Substitutions in a nanobody modelled against a DinB-like protein

The target was a DinB-like domain-containing protein from Anaerolineae.

Target sequence: MLDQTDTQTILAQYANGPSLLGSALAGLCETDLDLALSVDSWTIRQIVHHTVDGDDLWKTCIKMALGNCNALFSLQWYTAKSQIEWAESWAYPQRGVAASLALYSANRRHIVDLLEHVPNACEKTIRFQPSAKPEMCITVLDVIELHVRHLAEHIESIQAIRKVYGV

Starting nanobody, numbered sequentially along the chain: EVQLVESGGGLVQAGGSLRLSCAASGSIDSDDIMGWYRQAPGKQRVVVASIYSGIIKDYSNSVKGRFTISRDNAKNTVYLQMNSLKPEDTAVYYCWLEAQGGKEYWGQGTQVTVSS

Modelled complex:
């Protein structure tokens, strides 16, 4: 069990996510968003949409856990296709990022508000089915930690692209 | 095509520790699900530990607090640290991976034997 100090640190990192993503994008013009390390890798634009859509999917998981620990949160519909296929299905290359960034900020504020008012929120559990086979029992804190680390990984990817192109 | 290669099995006295490793060759995504199953003699293969995206972990009740799963995404390797081993942990341990798109891969298994 994480102690209360470790939990507060991770929650603060979670709440700061929109600021961190905004800082990673600071100074880029619209055409910079189409930069990628190779023709076969994601652009900055696509990384942003992917980050936001992942966060939005897992926002629902958190809310399910807070309301009904016996509910099943399944990602089978999502893991049945590759992330490249989802980027095409959700038109990542064609969309500006403003709407996605607004959603990300709103979702993070909404979840932080819930966590502050639901007793023992971080300890709440849910049944999670990532694929056809193993169901996992996970906590709200597990989901928070996932999205802190997932954002950090995507920011590293954005920064790598910026470094290569000097932007 | 993915191949899974386990290592680290063996004979150990009760109370001891072992670390299992499973290296994945081929193209895998950091968001894949990996884990360990075990099969005791005469029993069905059952999940021991799972890891999603290198971060979210779950354990069977019989191993919670004693076993730790982890993943090194740079090496495409999953580990199972097994502490406070009991004779009941004796089994063939299988590494398992489910890729996005739903395809499953299994290792050949590694024997763990815990003596009294």
């Amino acid at each position: 069990m994480l102690d209360q100090t470790d939990t507060q640190t991770i929650l603060a990192q979670y709440a700061n996510g929109p600021s961190l993503l905004g800082s990673a994008l600071a100074g880029l013009c619209e055409t910079d968003l189409d930069l990628a390390l190779s023709v076969d890798s994601w652009t900055i634009r696509q990384i942003v949409h992917h980050t936001v859509d992942g966060d939005d999917l897992w926002k629902t998981c958190i809310k399910m856990a807070l309301g009904n620990c016996n509910a099943l949160f399944s990602l089978q519909w999502y893991t049945a296709k590759s992330q490249i296929e989802w980027a095409e299905s959700w038109a990542y290359p064609q969309r500006g990022v403003a709407a996605s960034l607004a959603l990300y900020s709103a979702n993070r504020r909404h979840i932080v508000d819930l966590l502050e008012h639901v007793p023992n929120a971080c300890e709440k559990t849910i049944r999670f089915q990532p694929s056809a086979k193993p169901e996992m029992c996970i906590t709200v804190l597990d989901v928070i930690e996932l999205h802190v680390r997932h954002l950090a990984e995507h920011i590293e990817s954005i920064q790598a692209i910026r470094k290569v192109y000097g932007v | 095509e993915v191949q899974l290669v386990e290592s680290g099995g063996g004979l150990v006295q009760a109370g001891g520790s072992l670390r299992l490793s499973c290296a994945a060759s081929g193209s895998i995504d950091s968001d894949d699900i990996m884990g360990w199953y075990r099969q005791a003699p005469g029993k069905q293969r059952v999940v021991v530990a799972s890891i999603y995206s290198g971060i979210i972990k779950d354990y069977s009740n019989s191993v919670k607090g004693r076993f730790t799963i982890s993943r090194d995404n740079a090496k495409n390797t999953v580990y199972l640290q097994m502490n406070s081993l009991k004779p009941e942990d004796t089994a063939v341990y299988y590494c398992w991976l489910e890729a996005q798109g739903g395809k499953e891969y299994w290792g050949q298994g590694t024997q763990v034997t815990v003596s009294s």

Every structure described here, and every gain, loss or lack of change, was a computational prediction rather than a measurement.

The first design combined I56T, E98I and G101I and scored level with the starting nanobody, which remained the reference (the best design so far). In the binder's CDR2, the smaller Thr56 kept target Ile138 and Asp142 but no longer reached Trp58 or Leu146. In CDR3, Ile98 gave up a hydrogen bond to target Ser131, while Ile101 added contacts with target Ala80, Lys81 and Ser82. These changes may have cancelled out.

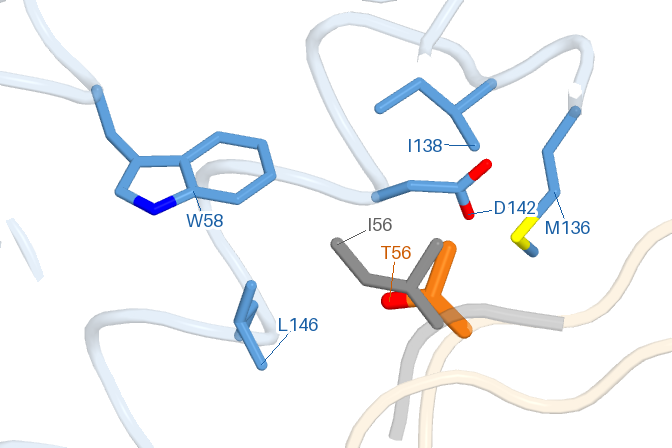
I56T beside target Trp58, Ile138, Asp142 and Leu146, with the old side chain gray, the new one orange and target residues blue. Dashes in these pictures mark polar contacts in a single prediction; some don't hold up in repeat predictions, and the text doesn't count them.

I55N with D58E also left the score essentially unchanged. Binder Asn55 lost contact with target Arg149 but hydrogen-bonded to the backbone of Asp142. Binder Glu58, a longer carboxylate than aspartate, preserved the hydrogen bond to the backbone of target Cys137.

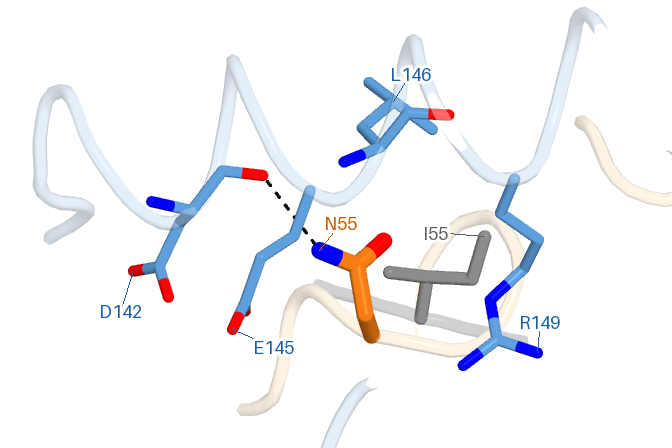
I55N near target Asp142, Glu145, Leu146 and Arg149.

The design carrying I55V and I56L scored above the reference and replaced it. Binder Val55 still lay against the target helix at Glu145, Leu146 and Arg149. Leu56 retained target Trp58, Ile138, Asp142 and Leu146 and also reached Phe128. Leucine's branching may fit this largely hydrophobic patch better, although the substitutions were not tested separately.

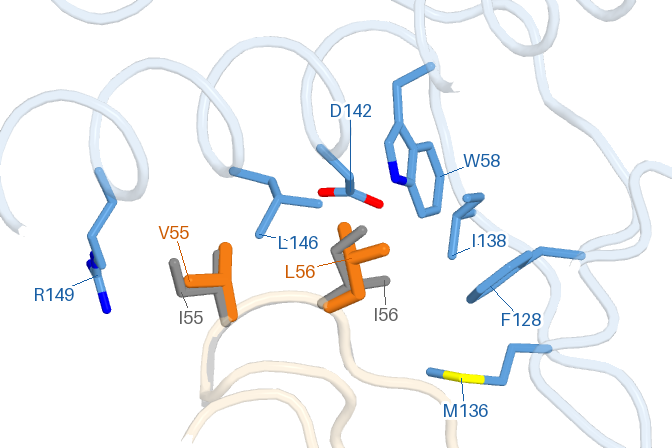
I56L and I55V with target Trp58, Phe128, Ile138, Leu146 and Arg149.

Together, L56R, D58R and E98N scored far below the reference. The complex could not be modelled reliably, so the new contacts were unknown. Placing a charged arginine in the hydrophobic site of binder Leu56 was one plausible cause.

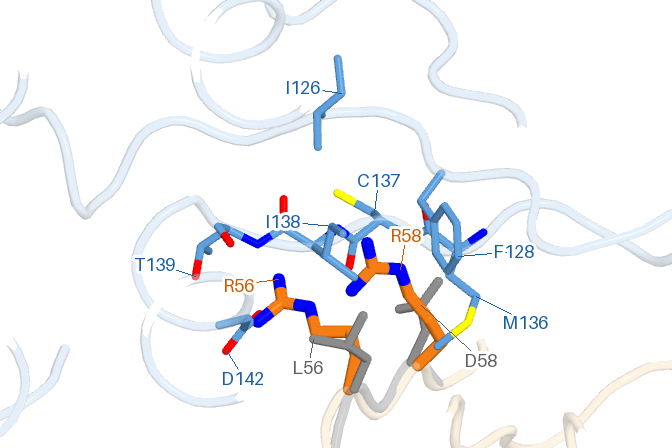
L56R and D58R, laid onto the earlier design's pose, near target Phe128, Met136, Cys137 and Ile138.

S30N, E98Y and Q100P gave a score comparable to the reference, which was kept. In CDR1, Asn30 only grazed target Glu153. Binder Tyr98 touched target Ser131 without the former hydrogen bond, and Pro100 exchanged contact with target Thr79 for Ser82.

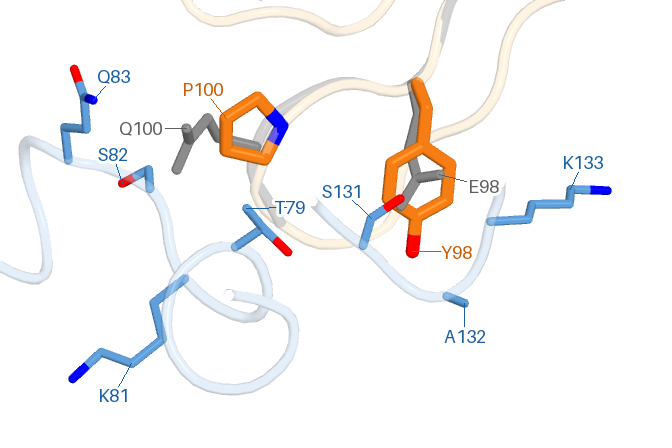
Q100P and E98Y near target Thr79, Ser82 and Ser131.

With D58I and Q100N, the score fell below the reference. Binder Ile58 still touched target Met136, but its hydrocarbon side chain could not hydrogen-bond to the Cys137 backbone. The shorter Asn100 met target Ser82 instead of Thr79. Either change could have contributed.

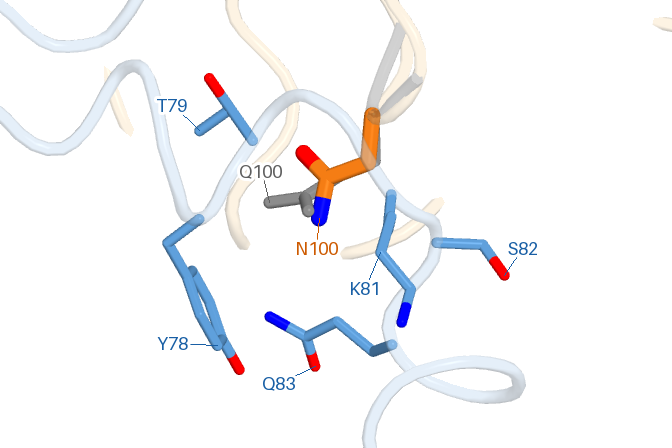
Q100N near target Thr79, Lys81, Ser82 and Gln83.

The pairing of L56N and G101K scored far below the reference and yielded no dependable binding pose. A small polar asparagine would probably fill binder Leu56's hydrophobic site poorly. Lysine may also have disturbed the backbone hydrogen bond between binder Gly101 and target Thr79.

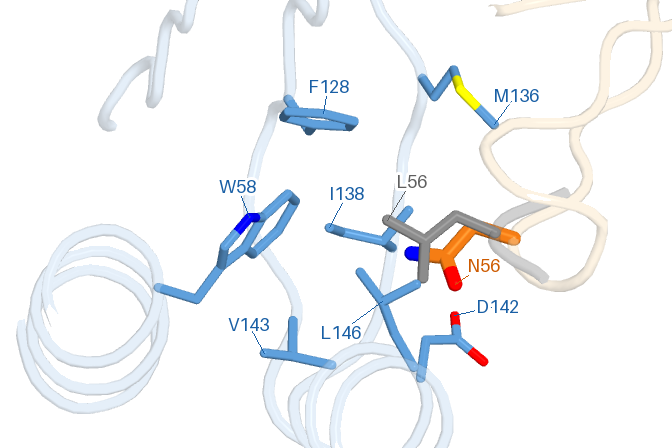
L56N amid target Trp58, Phe128, Ile138 and Leu146.

A design with D31H, I33S and Y52I likewise scored far below the reference, and its placement on the target was uncertain. In the reference, binder Asp31 hydrogen-bonded to target Gln83, Ile33 rested against Pro130, and the Tyr52 ring of CDR2 lay among Trp58, Phe128, Pro130 and Met136. No single substitution could be held responsible.

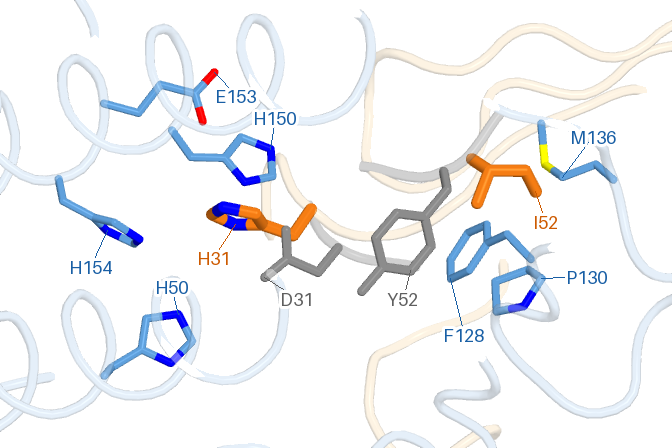
Y52I and D31H with target Phe128, Pro130, Met136 and His150.

Y52R with D58N scored below the reference. Binder Arg52 merely brushed target Trp58, Leu75 and Phe128, suggesting that a flexible, charged chain was a poor replacement for the aromatic ring. Binder Asn58, despite resembling aspartate in shape, lost the hydrogen bond to target Cys137.

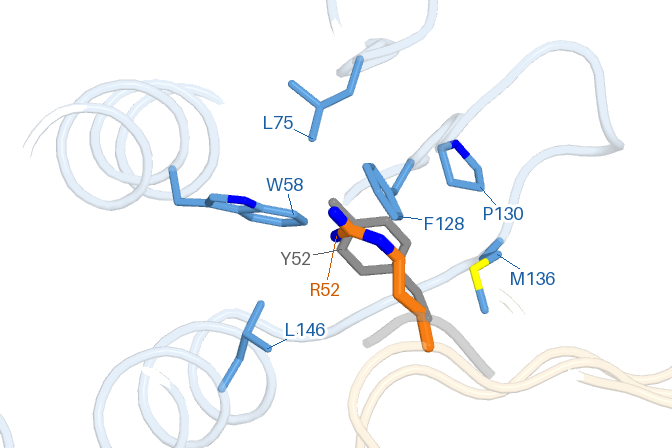
Y52R near target Trp58, Leu75, Phe128 and Met136.

Combining S50R and Y52N also brought the score below the reference. Binder Arg50 formed new hydrogen bonds to the backbone of target Pro134 and Glu135, but Asn52 made no persistent contact, and binder Asp58 lost its bond to Cys137. The new polar contacts apparently did not make up for these losses.

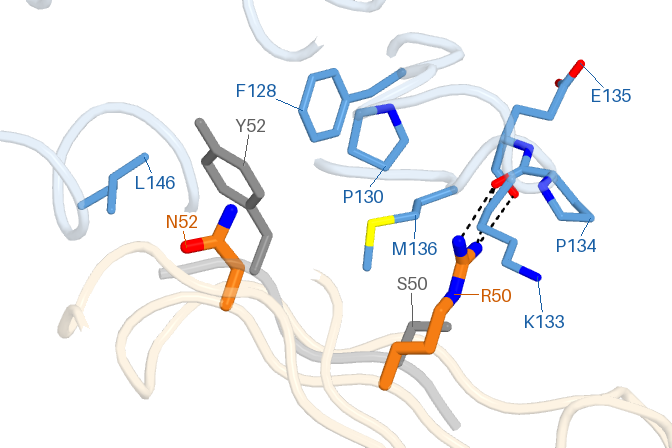
Y52N and S50R near target Phe128, Pro134, Glu135 and Met136.

S30N, E98Y and A99R scored above the reference, and all were carried forward. Binder Asn30 hydrogen-bonded to target Glu153. Tyr98 spanned target Ser131 and Thr79, hydrogen-bonding to the latter's backbone, and binder Gln100 gained contact with Tyr78. Arg99 itself made no lasting contact. Since S30N and E98Y had been neutral alongside Q100P, the gain may have depended on keeping Gln100 or on an indirect effect of Arg99 on the loop.

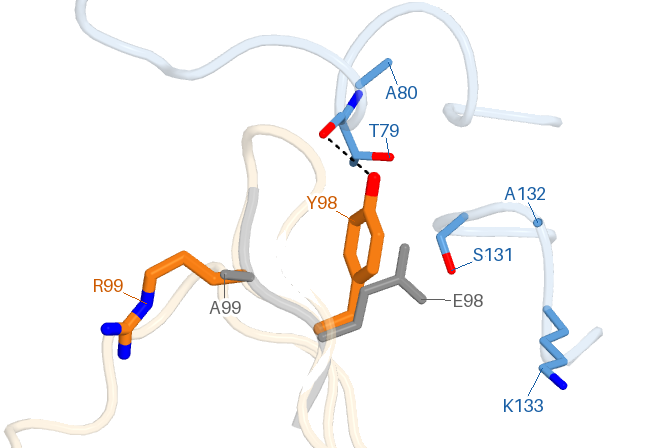
E98Y and A99R near target Thr79, Ala80, Ser131 and Lys133.

The combination of I33M, D58I and Q100E scored far below this new reference, with no trustworthy model of the complex. Binder Gln100 had hydrogen-bonded to target Gln83 and the backbone of Tyr78 and Lys81. Glutamate lacks its side-chain donor group, and Ile58 had previously lost the bond to target Cys137, so both were plausible liabilities. The part played by Met33 was unresolved.

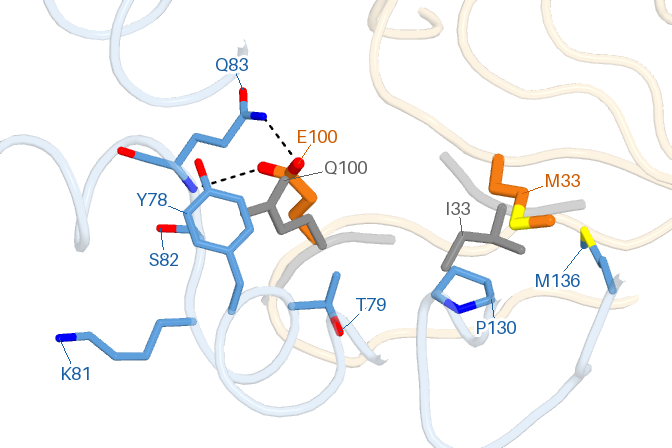
Q100E and I33M with target Tyr78, Lys81, Gln83 and Pro130.

For D31N with D58T, the score was below the reference. Binder Asn31 lost the hydrogen bond to target Gln83, and Thr58 kept Met136 but lost Cys137. Among the modelled side chains at binder position 58, only the carboxylates had held that backbone bond, probably because they are strong acceptors.

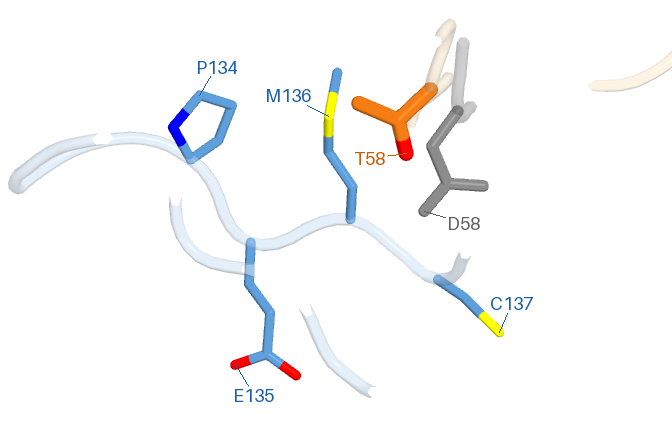
D58T beside target Glu135, Met136 and Cys137.

G54V and Q100W scored above the reference and were both adopted. Binder Val54 settled against target Arg149, which glycine had scarcely reached. Trp100 gave up glutamine's hydrogen bonds but lay against target Tyr78, Thr79 and Gln83, where its broad ring may have compensated by burying surface. Binder Tyr52 loosened its contacts with target Trp58 and Pro130, so the gain came with some rearrangement.

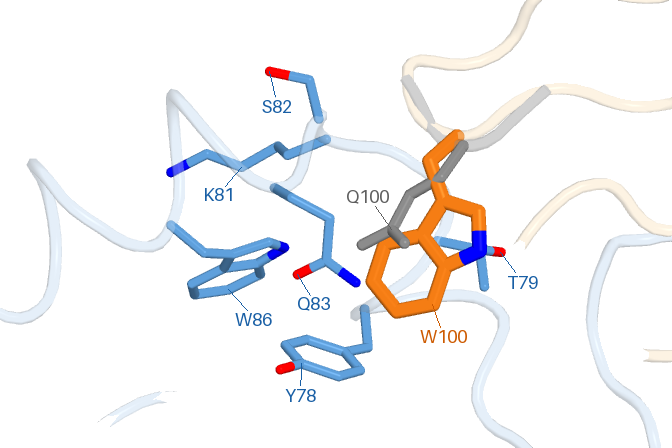
Q100W near target Tyr78, Thr79, Gln83 and Trp86.

Introducing S50D and G101L put the score far below the reference and left the binding pose unresolved. Binder Ser50 had sat against target Pro134 and Met136, a nonpolar setting that may disfavor a charge. Leu101 might have strained CDR3, but isoleucine had been tolerated there earlier, so bulk alone was not a sufficient explanation.

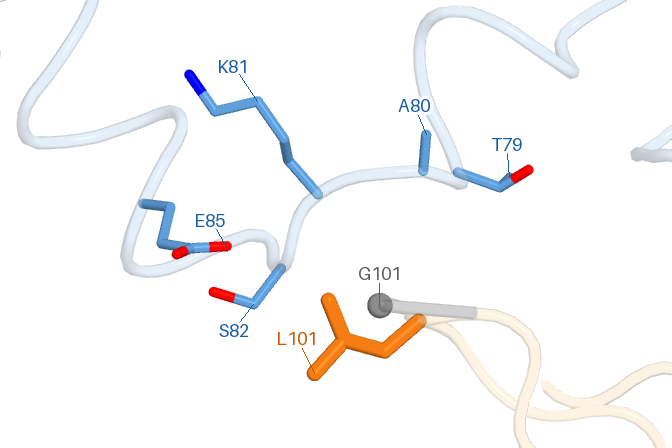
G101L near target Thr79, Ala80, Lys81 and Ser82.

The design with Y52L and S53I scored far below the reference. Binder Leu52 contacted target Phe128 and Ile53 contacted Leu146, while binder Leu56 lost Phe128. Tyr52 had touched the target only lightly in this reference, so the contacts did not readily explain the size of the drop. Its ring may have helped to organize CDR2.

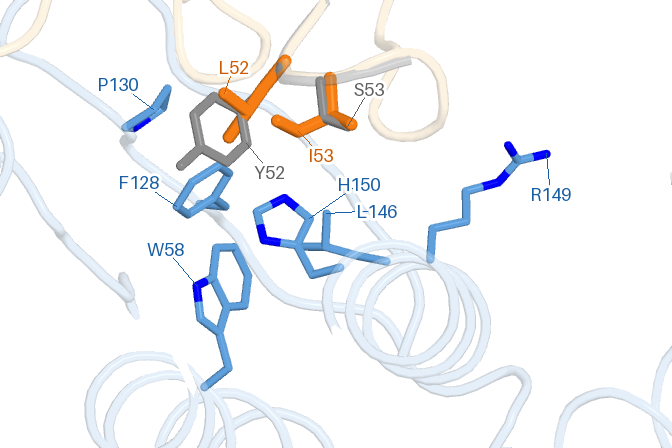
Y52L and S53I near target Trp58, Phe128, Leu146 and Arg149.

W96S, Y98T and W100N together scored far below the reference. Binder Ser96 no longer reached target Lys133 or Pro134, Thr98 lost Thr79, and Asn100 retained only Thr79. The salt bridge from binder Glu104 to target Lys133 also disappeared. Replacing these aromatic rings with small polar groups probably left CDR3 covering too little of the target.

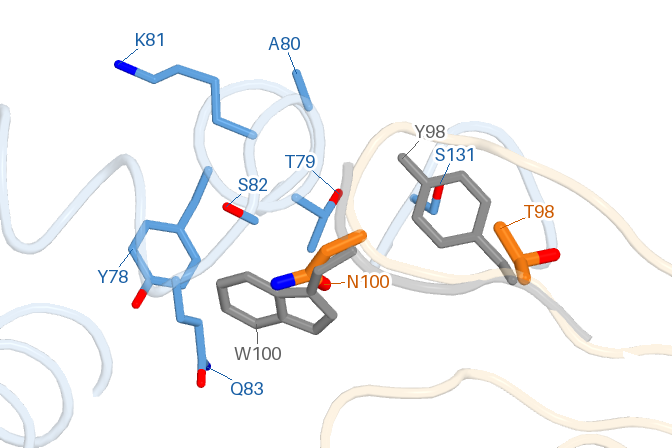
W100N and Y98T near target Tyr78, Thr79, Gln83 and Ser131.

The best design overall was therefore the one that introduced G54V and Q100W, retaining S30N, I55V, I56L, E98Y and A99R from earlier references. It scored far above the starting nanobody, and its interface was predicted with confidence.

Final sequence: EVQLVESGGGLVQAGGSLRLSCAASGSIDNDDIMGWYRQAPGKQRVVVASIYSVVLKDYSNSVKGRFTISRDNAKNTVYLQMNSLKPEDTAVYYCWLYRWGGKEYWGQGTQVTVSS

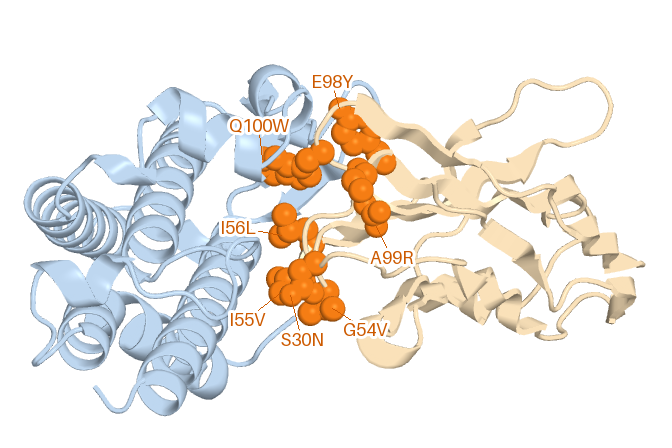
The final complex, with the target pale blue, the binder pale orange and side chains that differ from the start shown as orange spheres.

In CDR2, the predictions favored leucine at binder position 56, against target Trp58, Phe128, Ile138 and Leu146, with valines at 54 and 55 along the helix bearing Arg149. They also favored a carboxylate at 58 for the Cys137 backbone, and tyrosine at 52, since every design replacing it scored lower. In CDR3, they favored aromatic side chains: Trp96 at target Lys133 and Pro134, Tyr98 between Thr79 and Ser131, and Trp100 at Tyr78 and Gln83. Hydrogen bonds from binder Asp31 to Gln83 and Gly101 to Thr79, and the salt bridge from Glu104 to Lys133, completed the main interface.

Although substitutions were always tested in combination, the predictions argued against arginine or asparagine at binder position 56, losing the carboxylate at 58, replacing Ser50 with a charged residue, and exchanging the CDR3 rings for small polar side chains.